Researcher: The target is the UPF0102 protein SAMN02746019_00011320 from Chloroflexota, possibly just one domain of it: MRTHRASRRALGTAAEAFVAAHLEAQGYRIRARNWRCPFGEIDLIAEGEGWLLFIEVRARRNDRFGRPEESLSPRKRRRLQQTALAYLGQLEGPEPRWRVDLAAVSLDPRGRPMEVSFIENILE

The starting design is an 88-residue minibinder: NREETIERLERRLRRLRREIRRAAREGASRKELRELWKRLFAIAEDIRDLKEAAEASGVSTPRVDDLLEQAFDLFIEIYELLKAAAAQ

Co-folded model of the target and the binder:
């Protein structure tokens, strides 16, 4: 029996859905969610405005901790790069313009997404 | 056993590395490069499965971690070859 409550997985899933909806409202097409390979996982892959975006989603309540981008270790950045390259290696045709972005999602006290901001091109 | 599995994966990866290096020297087709990519992906999946099994048993796996890093490096090599082939 499972009681109703917001788990960390449910909060992450809600944040990812919020980011996806935001991107769709901006005219992007979601190509994949939670795309996995042996090297890692990409939370969202979206296409629009001449870009293929690989998106790492980070959610946090209020300002209790440092900035979300500060929690990305060099090892995590390398894994995001490798995972993005694994996806790109599967594509037919010429390589699209691509980058890896961080989507920082602010949550309310109940864990509901309130807003998102993007930090572009986080592998540089 | 785990040691034998690691040794088998090491041999598979060494053979594939030689094939990738030969493909680079000889200008393999995109089709040939994609076949190498698929084979590397399968090896990497097996390495990942071994790592997860060891972690579930509470065992440290530095040799398996090293194998996965080697597989990462080979993915980069194939990716660069595929990119070069597409530019032609």
């Amino acid at each position: 029996m499972r009681t109703h409550r917001a788990s960390r997985r449910a909060l992450g899933t809600a944040a990812e859905a919020f980011v996806a909806a935001h991107l769709e409202a901006q005219g992007y097409r979601i190509r994949a969610r939670n795309w996995r390979c042996p090297f890692g996982e990409i939370d969202l892959i979206a296409e629009g405005e001449g870009w293929l975006l690989f998106i790492e989603v980070r959610a946090r309540r209020n300002d209790r901790f440092g900035r979300p981008e500060e929690s990305l270790s060099p090892r995590k950045r390398r894994r995001l790069q490798q995972t993005a390259l694994a996806y790109l290696g599967q594509l037919e045709g010429p390589e699209p313009r691509w980058r890896v972005d961080l989507a920082a999602v602010s949550l309310d006290p109940r864990g509901r997404p309130m807003e998102v901001s993007f930090i572009e091109n986080i592998l540089e | 056993n785990r040691e034998e599995t690691i040794e088998r994966l090491e041999r598979r990866l060494r053979r594939l590395r030689r094939e990738i290096r030969r493909a680079a020297r000889e200008g393999a087709s995109r089709k040939e490069l994609r076949e190498l990519w698929k084979r590397l992906f399968a090896i990497a999946e097996d390495i990942r499965d071994l790592k997860e099994a060891a972690e579930a048993s509470g065992v440290s796996t530095p040799r398996v971690d090293d194998l996965l890093e080697q597989a990462f490096d080979l993915f980069i090599e194939i990716y660069e070859l595929l990119k070069a082939a597409a530019a032609q």

Where does it sit?

Modeller: Its second and third helices cover the target's P38–F39 loop and the helix bearing Q82, L85 and A86. All structures and binding effects here are computed, not measured, and may be mistaken. Each mutant is compared with the template, the best design so far, which changes only when a mutant beats it.

Researcher: Binder A44 and E45, in helix 2, both rest against target P38. Is A44E with E45G likely to gain or lose affinity?

Modeller: Likely to lose a great deal, and no reliable pose emerges. A charge may fit poorly against proline, and glycine can weaken a helix, but the two effects aren't separated.

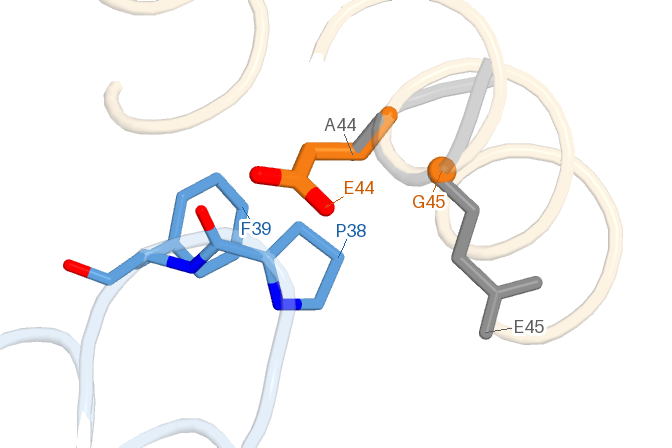
A44E and E45G overlaid on the template's pose near target P38 and F39, with old side chains gray, new ones orange and target residues blue. Throughout, dashed lines are the polar contacts of just the one model drawn; a bond that most other predictions lack is treated as absent in the text.

Researcher: What is A44R with L82F likely to do? Binder A44 touches target P38, while L82, in helix 3, grazes target G89.

Modeller: Likely diminish binding sharply, again without a dependable pose. Both failed substitutions at 44 are large and charged, suggesting a tight spot, though neither comes alone.

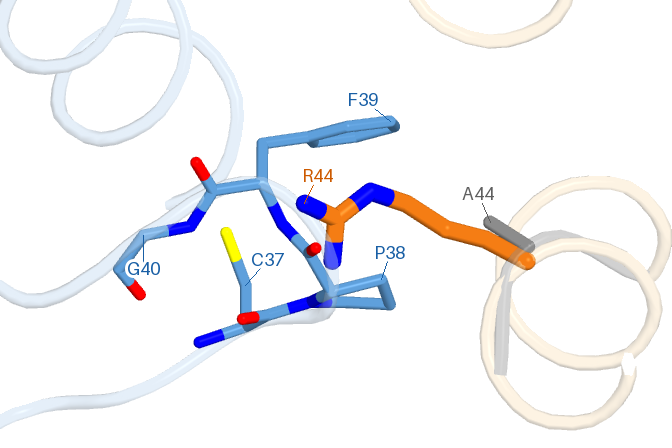
A44R overlaid on the template's pose beside target C37, P38, F39 and G40.

Researcher: Binder A71, in helix 3, just brushes target F39. Does A71V make it stick better?

Modeller: No, predicted binding is worse. Valine does pack against F39, but binder E45 loses target P38. The extra bulk may nudge the loop out of place.

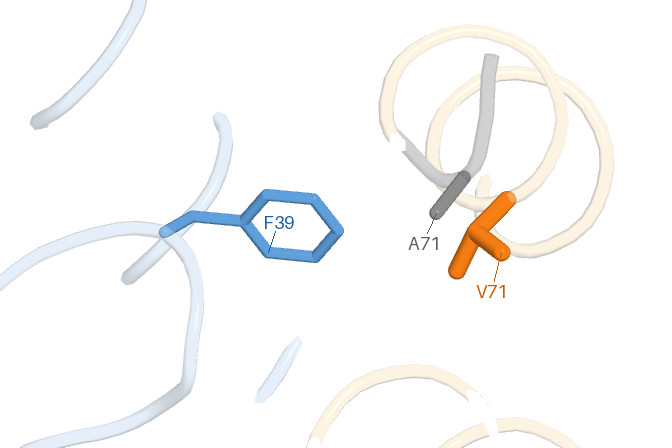
A71V beside target F39.

Researcher: Binder E69, in helix 3, lies at the edge of target R79. Would E69Y gain or lose affinity?

Modeller: Likely lose it. Tyrosine only skims target R78, and this arginine-rich patch probably prefers the negative charge.

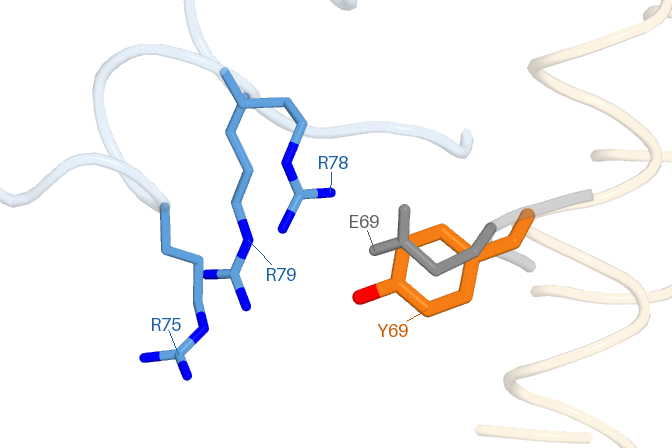
E69Y near target R75, R78 and R79.

Researcher: Back at binder A71, with its light touch on target F39, what would A71W do?

Modeller: Likely weaken binding greatly, leaving no trustworthy pose. Together with valine, this suggests little room beyond a methyl group.

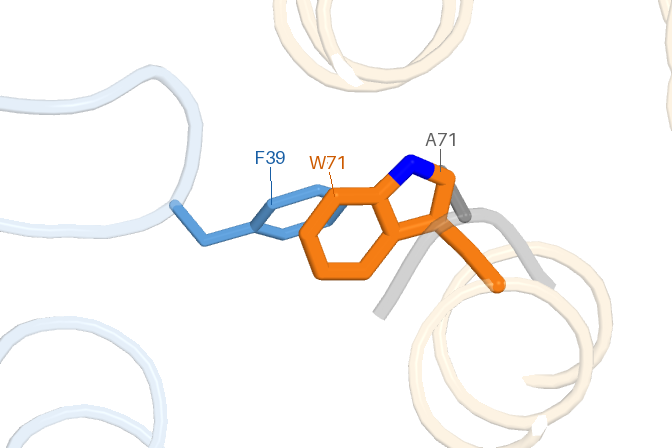
A71W beside target F39.

Researcher: Binder L68, in helix 3, packs against target F39. Does L68I help?

Modeller: No, predicted binding falls and the placement becomes uncertain. Isoleucine is equally greasy but branches nearer the backbone, so shape probably matters.

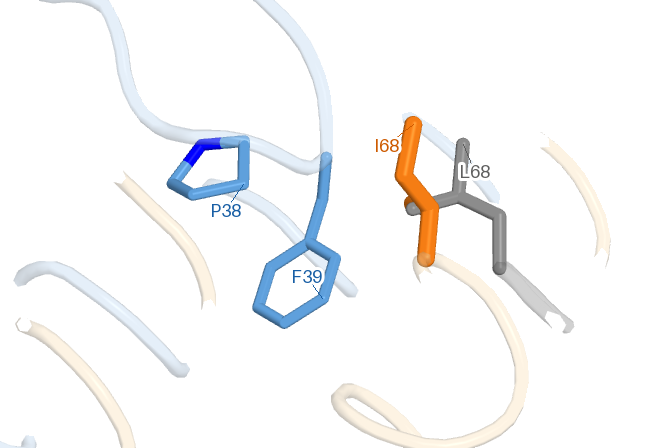
L68I near target P38 and F39.

Researcher: Binder R34, in helix 2, hydrogen-bonds to the backbone of target G89 and L91. Binder F72, in helix 3, contacts target F39 and Q82. Gain or loss for R34E with F72L?

Modeller: A likely loss, with no clear pose. Glutamate cannot donate those hydrogen bonds and leucine offers less surface, so either could be responsible.

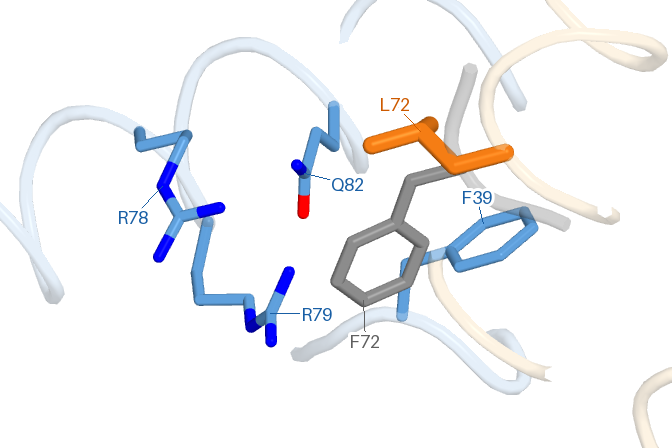
F72L among target F39, R78, R79 and Q82.

Researcher: Binder F75, in helix 3, also leans on target F39. What is F75R likely to do?

Modeller: Likely cut binding severely, and the binder finds no convincing placement. Presumably this hydrophobic patch accommodates a charge poorly.

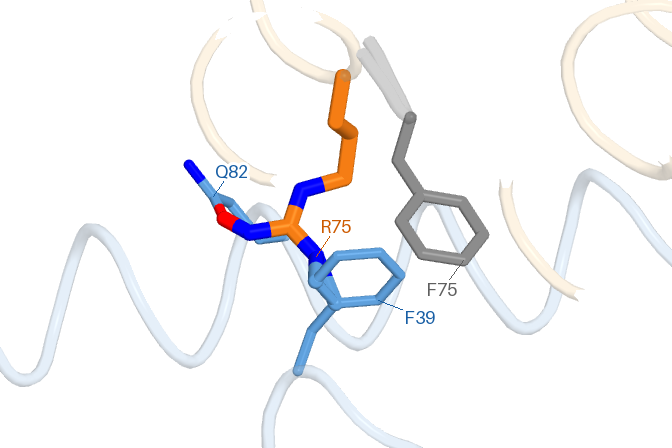
F75R near target F39 and Q82.

Researcher: Binder E77, in helix 3, has no lasting target contact. Does E77R improve things?

Modeller: No, predicted binding stays roughly where it was. Arginine makes no lasting contact either, so the charge reversal probably falls outside the interface.

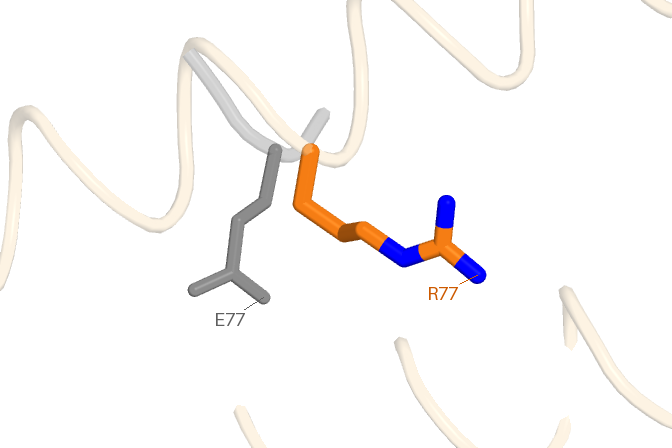
E77R, with no target residue close enough to draw.

Researcher: Binder Y79, in helix 3, lies against target L85 and L88 and hydrogen-bonds to target E95. Is Y79R likely to gain or lose affinity?

Modeller: Likely to gain, and it becomes the template. Arginine keeps the L85 contact and forms a salt bridge with E95, its long stem and charged tip apparently suiting both neighbours. Binder E69 also gains a hydrogen bond to target Q82, and binder F72 reaches L85.

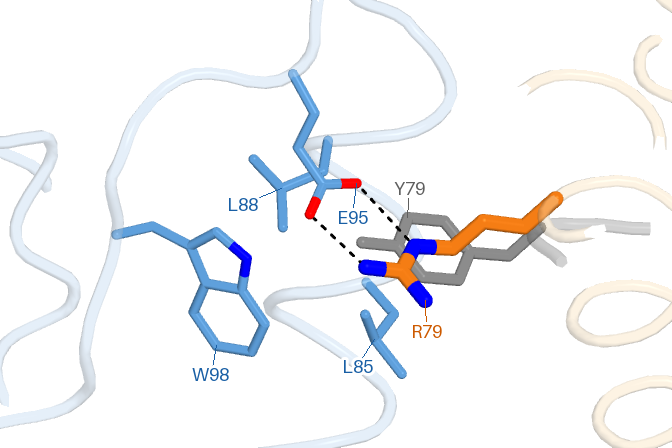
Y79R among target L85, L88, E95 and W98.

Researcher: Binder E45 touches target P38, and binder I76, in helix 3, grazes target L85. What would E45Y with I76L do?

Modeller: Likely enhance binding, so both join Y79R in the template. Y45 covers target C37 as well as P38, while L76 still only grazes L85. Binder F41 shifts from target C37 to F39, W37 leaves target A86, and F75 leaves F39. Binder E69 gains a salt bridge to target R79. A ring against the loop is a plausible cause, but neither mutation is isolated.

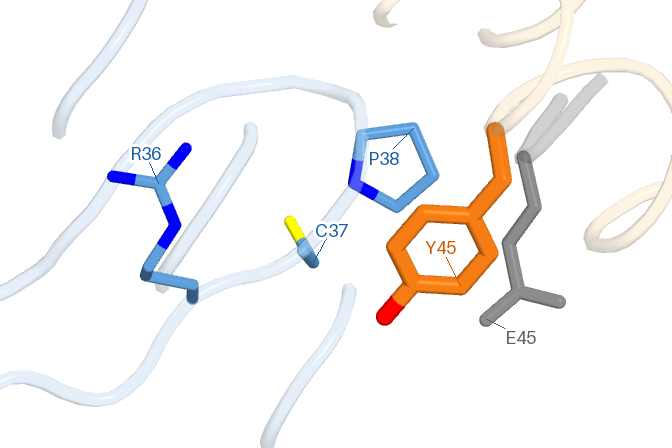
E45Y beside target R36, C37 and P38.

Researcher: Binder R48, in helix 2, contacts target P38, close to the like charge of target R36. Binder F75 now rests on target L85 and A86. Does R48K with F75H stick better?

Modeller: No, it is predicted to bind worse. Lysine keeps P38, while histidine trades the packing for a hydrogen bond to L85's backbone. Lost hydrophobic contact would fit the F75R result, though lysine may contribute.

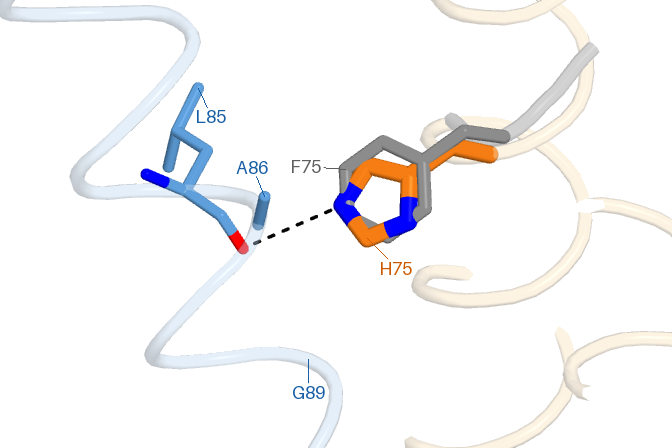
F75H near target L85, A86 and G89.

Researcher: And R48Q alone, at that same spot by target P38 and R36: gain or loss?

Modeller: A likely loss, despite removing the like charge. Glutamine still touches P38, but binder Y45 loses target C37. Perhaps arginine's long, flat-tipped side chain helps seat its neighbour.

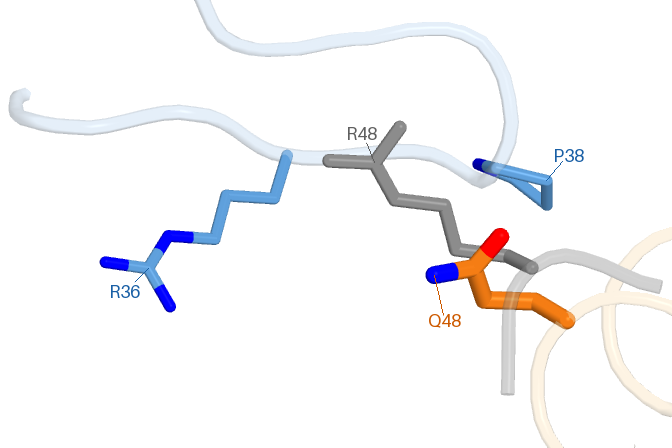
R48Q near target R36 and P38.

Researcher: Binder T5, in helix 1, and K38, in helix 2, make no persistent target contact. What would T5Q with K38R do?

Modeller: Likely nothing, so the template stays. Neither new residue engages the target. Binder R48 moves away from target R36 and binder E69 loses its bridge to target R79, with no evident net effect.

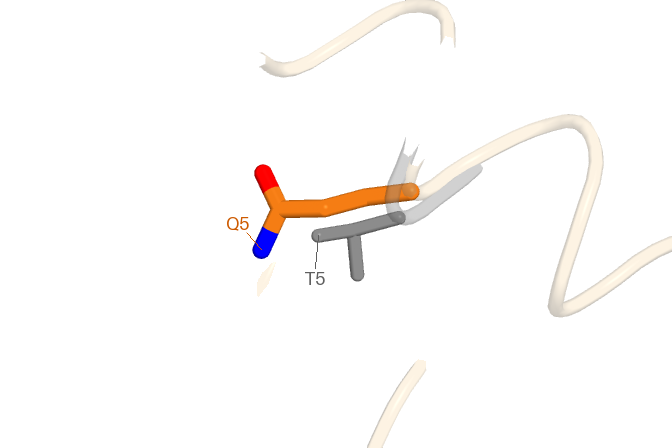
T5Q, with no target residue close enough to draw.

Researcher: Binder F41, in helix 2, spans target P38 and F39. Does F41L bind more tightly?

Modeller: No, less tightly in the predictions. Leucine keeps only P38, and although binder W37 regains target A86, that apparently cannot replace the ring's contact with F39.

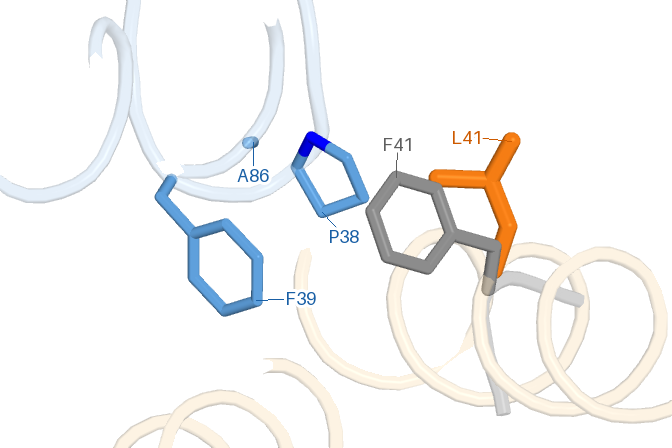
F41L near target P38, F39 and A86.

Researcher: Binder R34 now forms a salt bridge with target E92. Binder E69 bridges target R78 and R79 and hydrogen-bonds to Q82. Would R34A with E69L gain or lose affinity?

Modeller: Likely lose heavily. Alanine makes no stable contact and leucine merely brushes Q82. A new bridge from binder R48 to target E41 doesn't compensate. Lost charge pairing is the probable cause, though each mutation's share is unknown.

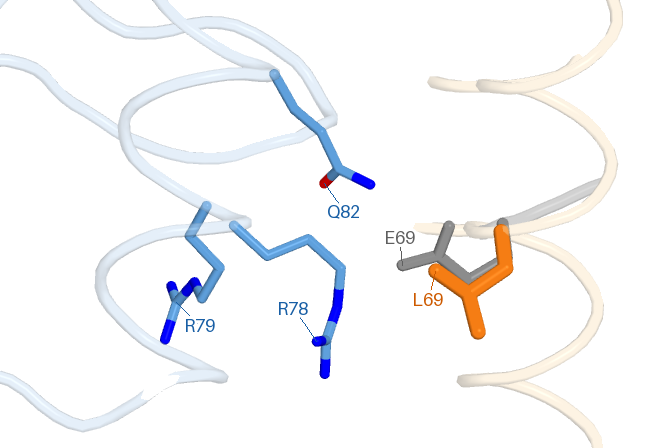
E69L near target R78, R79 and Q82.

Researcher: Binder L68 contacts target F39, and binder F72 contacts target F39, Q82 and L85. What is L68W with F72Q likely to do?

Modeller: Likely diminish binding greatly, despite several new contacts. Tryptophan reaches both P38 and F39, and glutamine keeps F39 and hydrogen-bonds to Q82 but gives up L85. Binder F41 loses F39, and binder E69 loses target R79 and Q82. Together the mutations seem to disturb a closely fitted core.

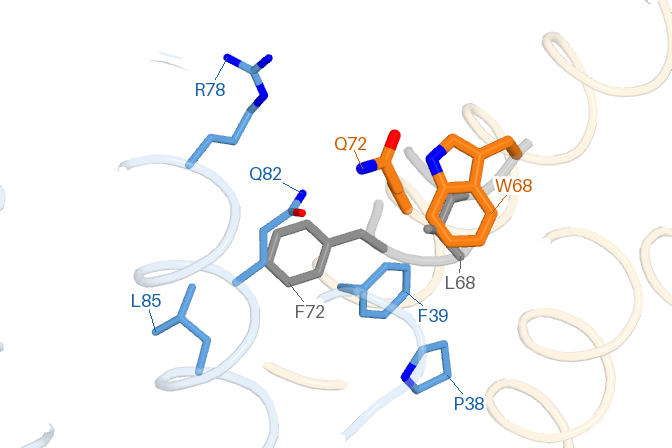
L68W and F72Q among target P38, F39, R78, Q82 and L85.

Researcher: Binder R30, in helix 2, only just reaches target E92. Does R30E make it stick better?

Modeller: No, predicted binding is about the same, and the template stays. That faint contact disappears, as does binder E69's bridge to target R79. Position 30 seems peripheral.

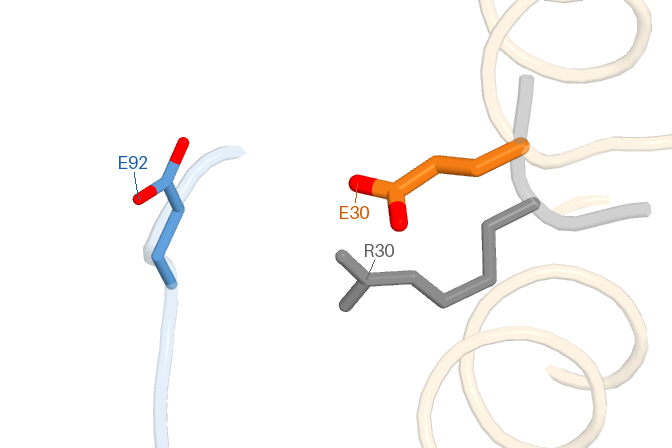
R30E near target E92.

Researcher: Binder F41 sits on target P38 and F39, and binder F72 on target F39, Q82 and L85. Is F41Y with F72L likely to gain or lose affinity?

Modeller: Likely to lose a lot. Tyrosine contacts C37 and P38 but leaves F39, and leucine loses L85, although binder F75 picks up F39 and binder L76 picks up L85. Both phenylalanines may be needed for the fit, but this pair can't show which matters more.

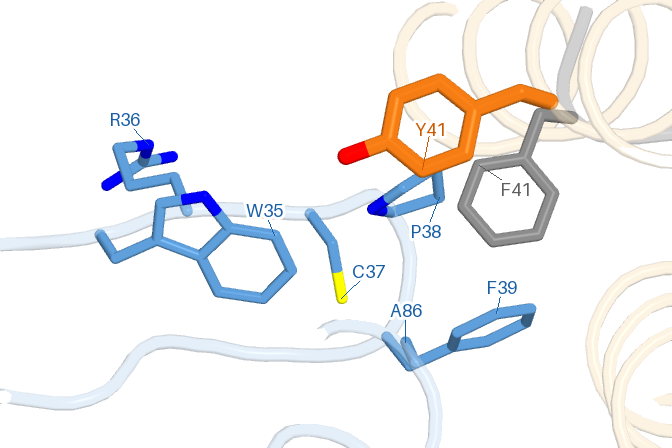
F41Y near target W35, R36, C37, P38, F39 and A86.

Researcher: Which design comes out best overall?

Modeller: The one carrying E45Y, I76L and Y79R, predicted to bind far better than the start, with a confidently modelled interface: NREETIERLERRLRRLRREIRRAAREGASRKELRELWKRLFAIAYDIRDLKEAAEASGVSTPRVDDLLEQAFDLFLEIRELLKAAAAQ

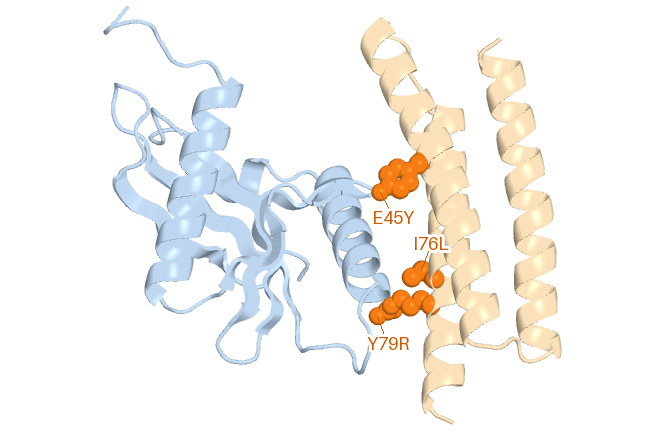
The final complex, with the target pale blue, the binder pale orange and side chains that differ from the start as orange spheres.

Researcher: So what does this target want from a binder?

Modeller: The predictions favor a snug, largely aromatic surface around the target's C37–F39 loop, made by binder F41, Y45, L68 and F72, with small alanines at 44 and 71. Binder F72, F75 and W37 continue that surface along the target's helix, from Q82 to Q90. Arginine is preferred at binder 48, despite target R36 nearby.

Around this core they favor complementary charges: binder D65 and E69 facing target R75, R78 and R79, binder R34 facing target E92, and binder R79 facing target E95.

They disfavor bulk at binder 44 or 71, reshaping L68, replacing the core phenylalanines and losing the acid at 69, though some of that evidence comes from paired mutations. The changes at binder 5, 30, 38 and 77 make little predicted difference.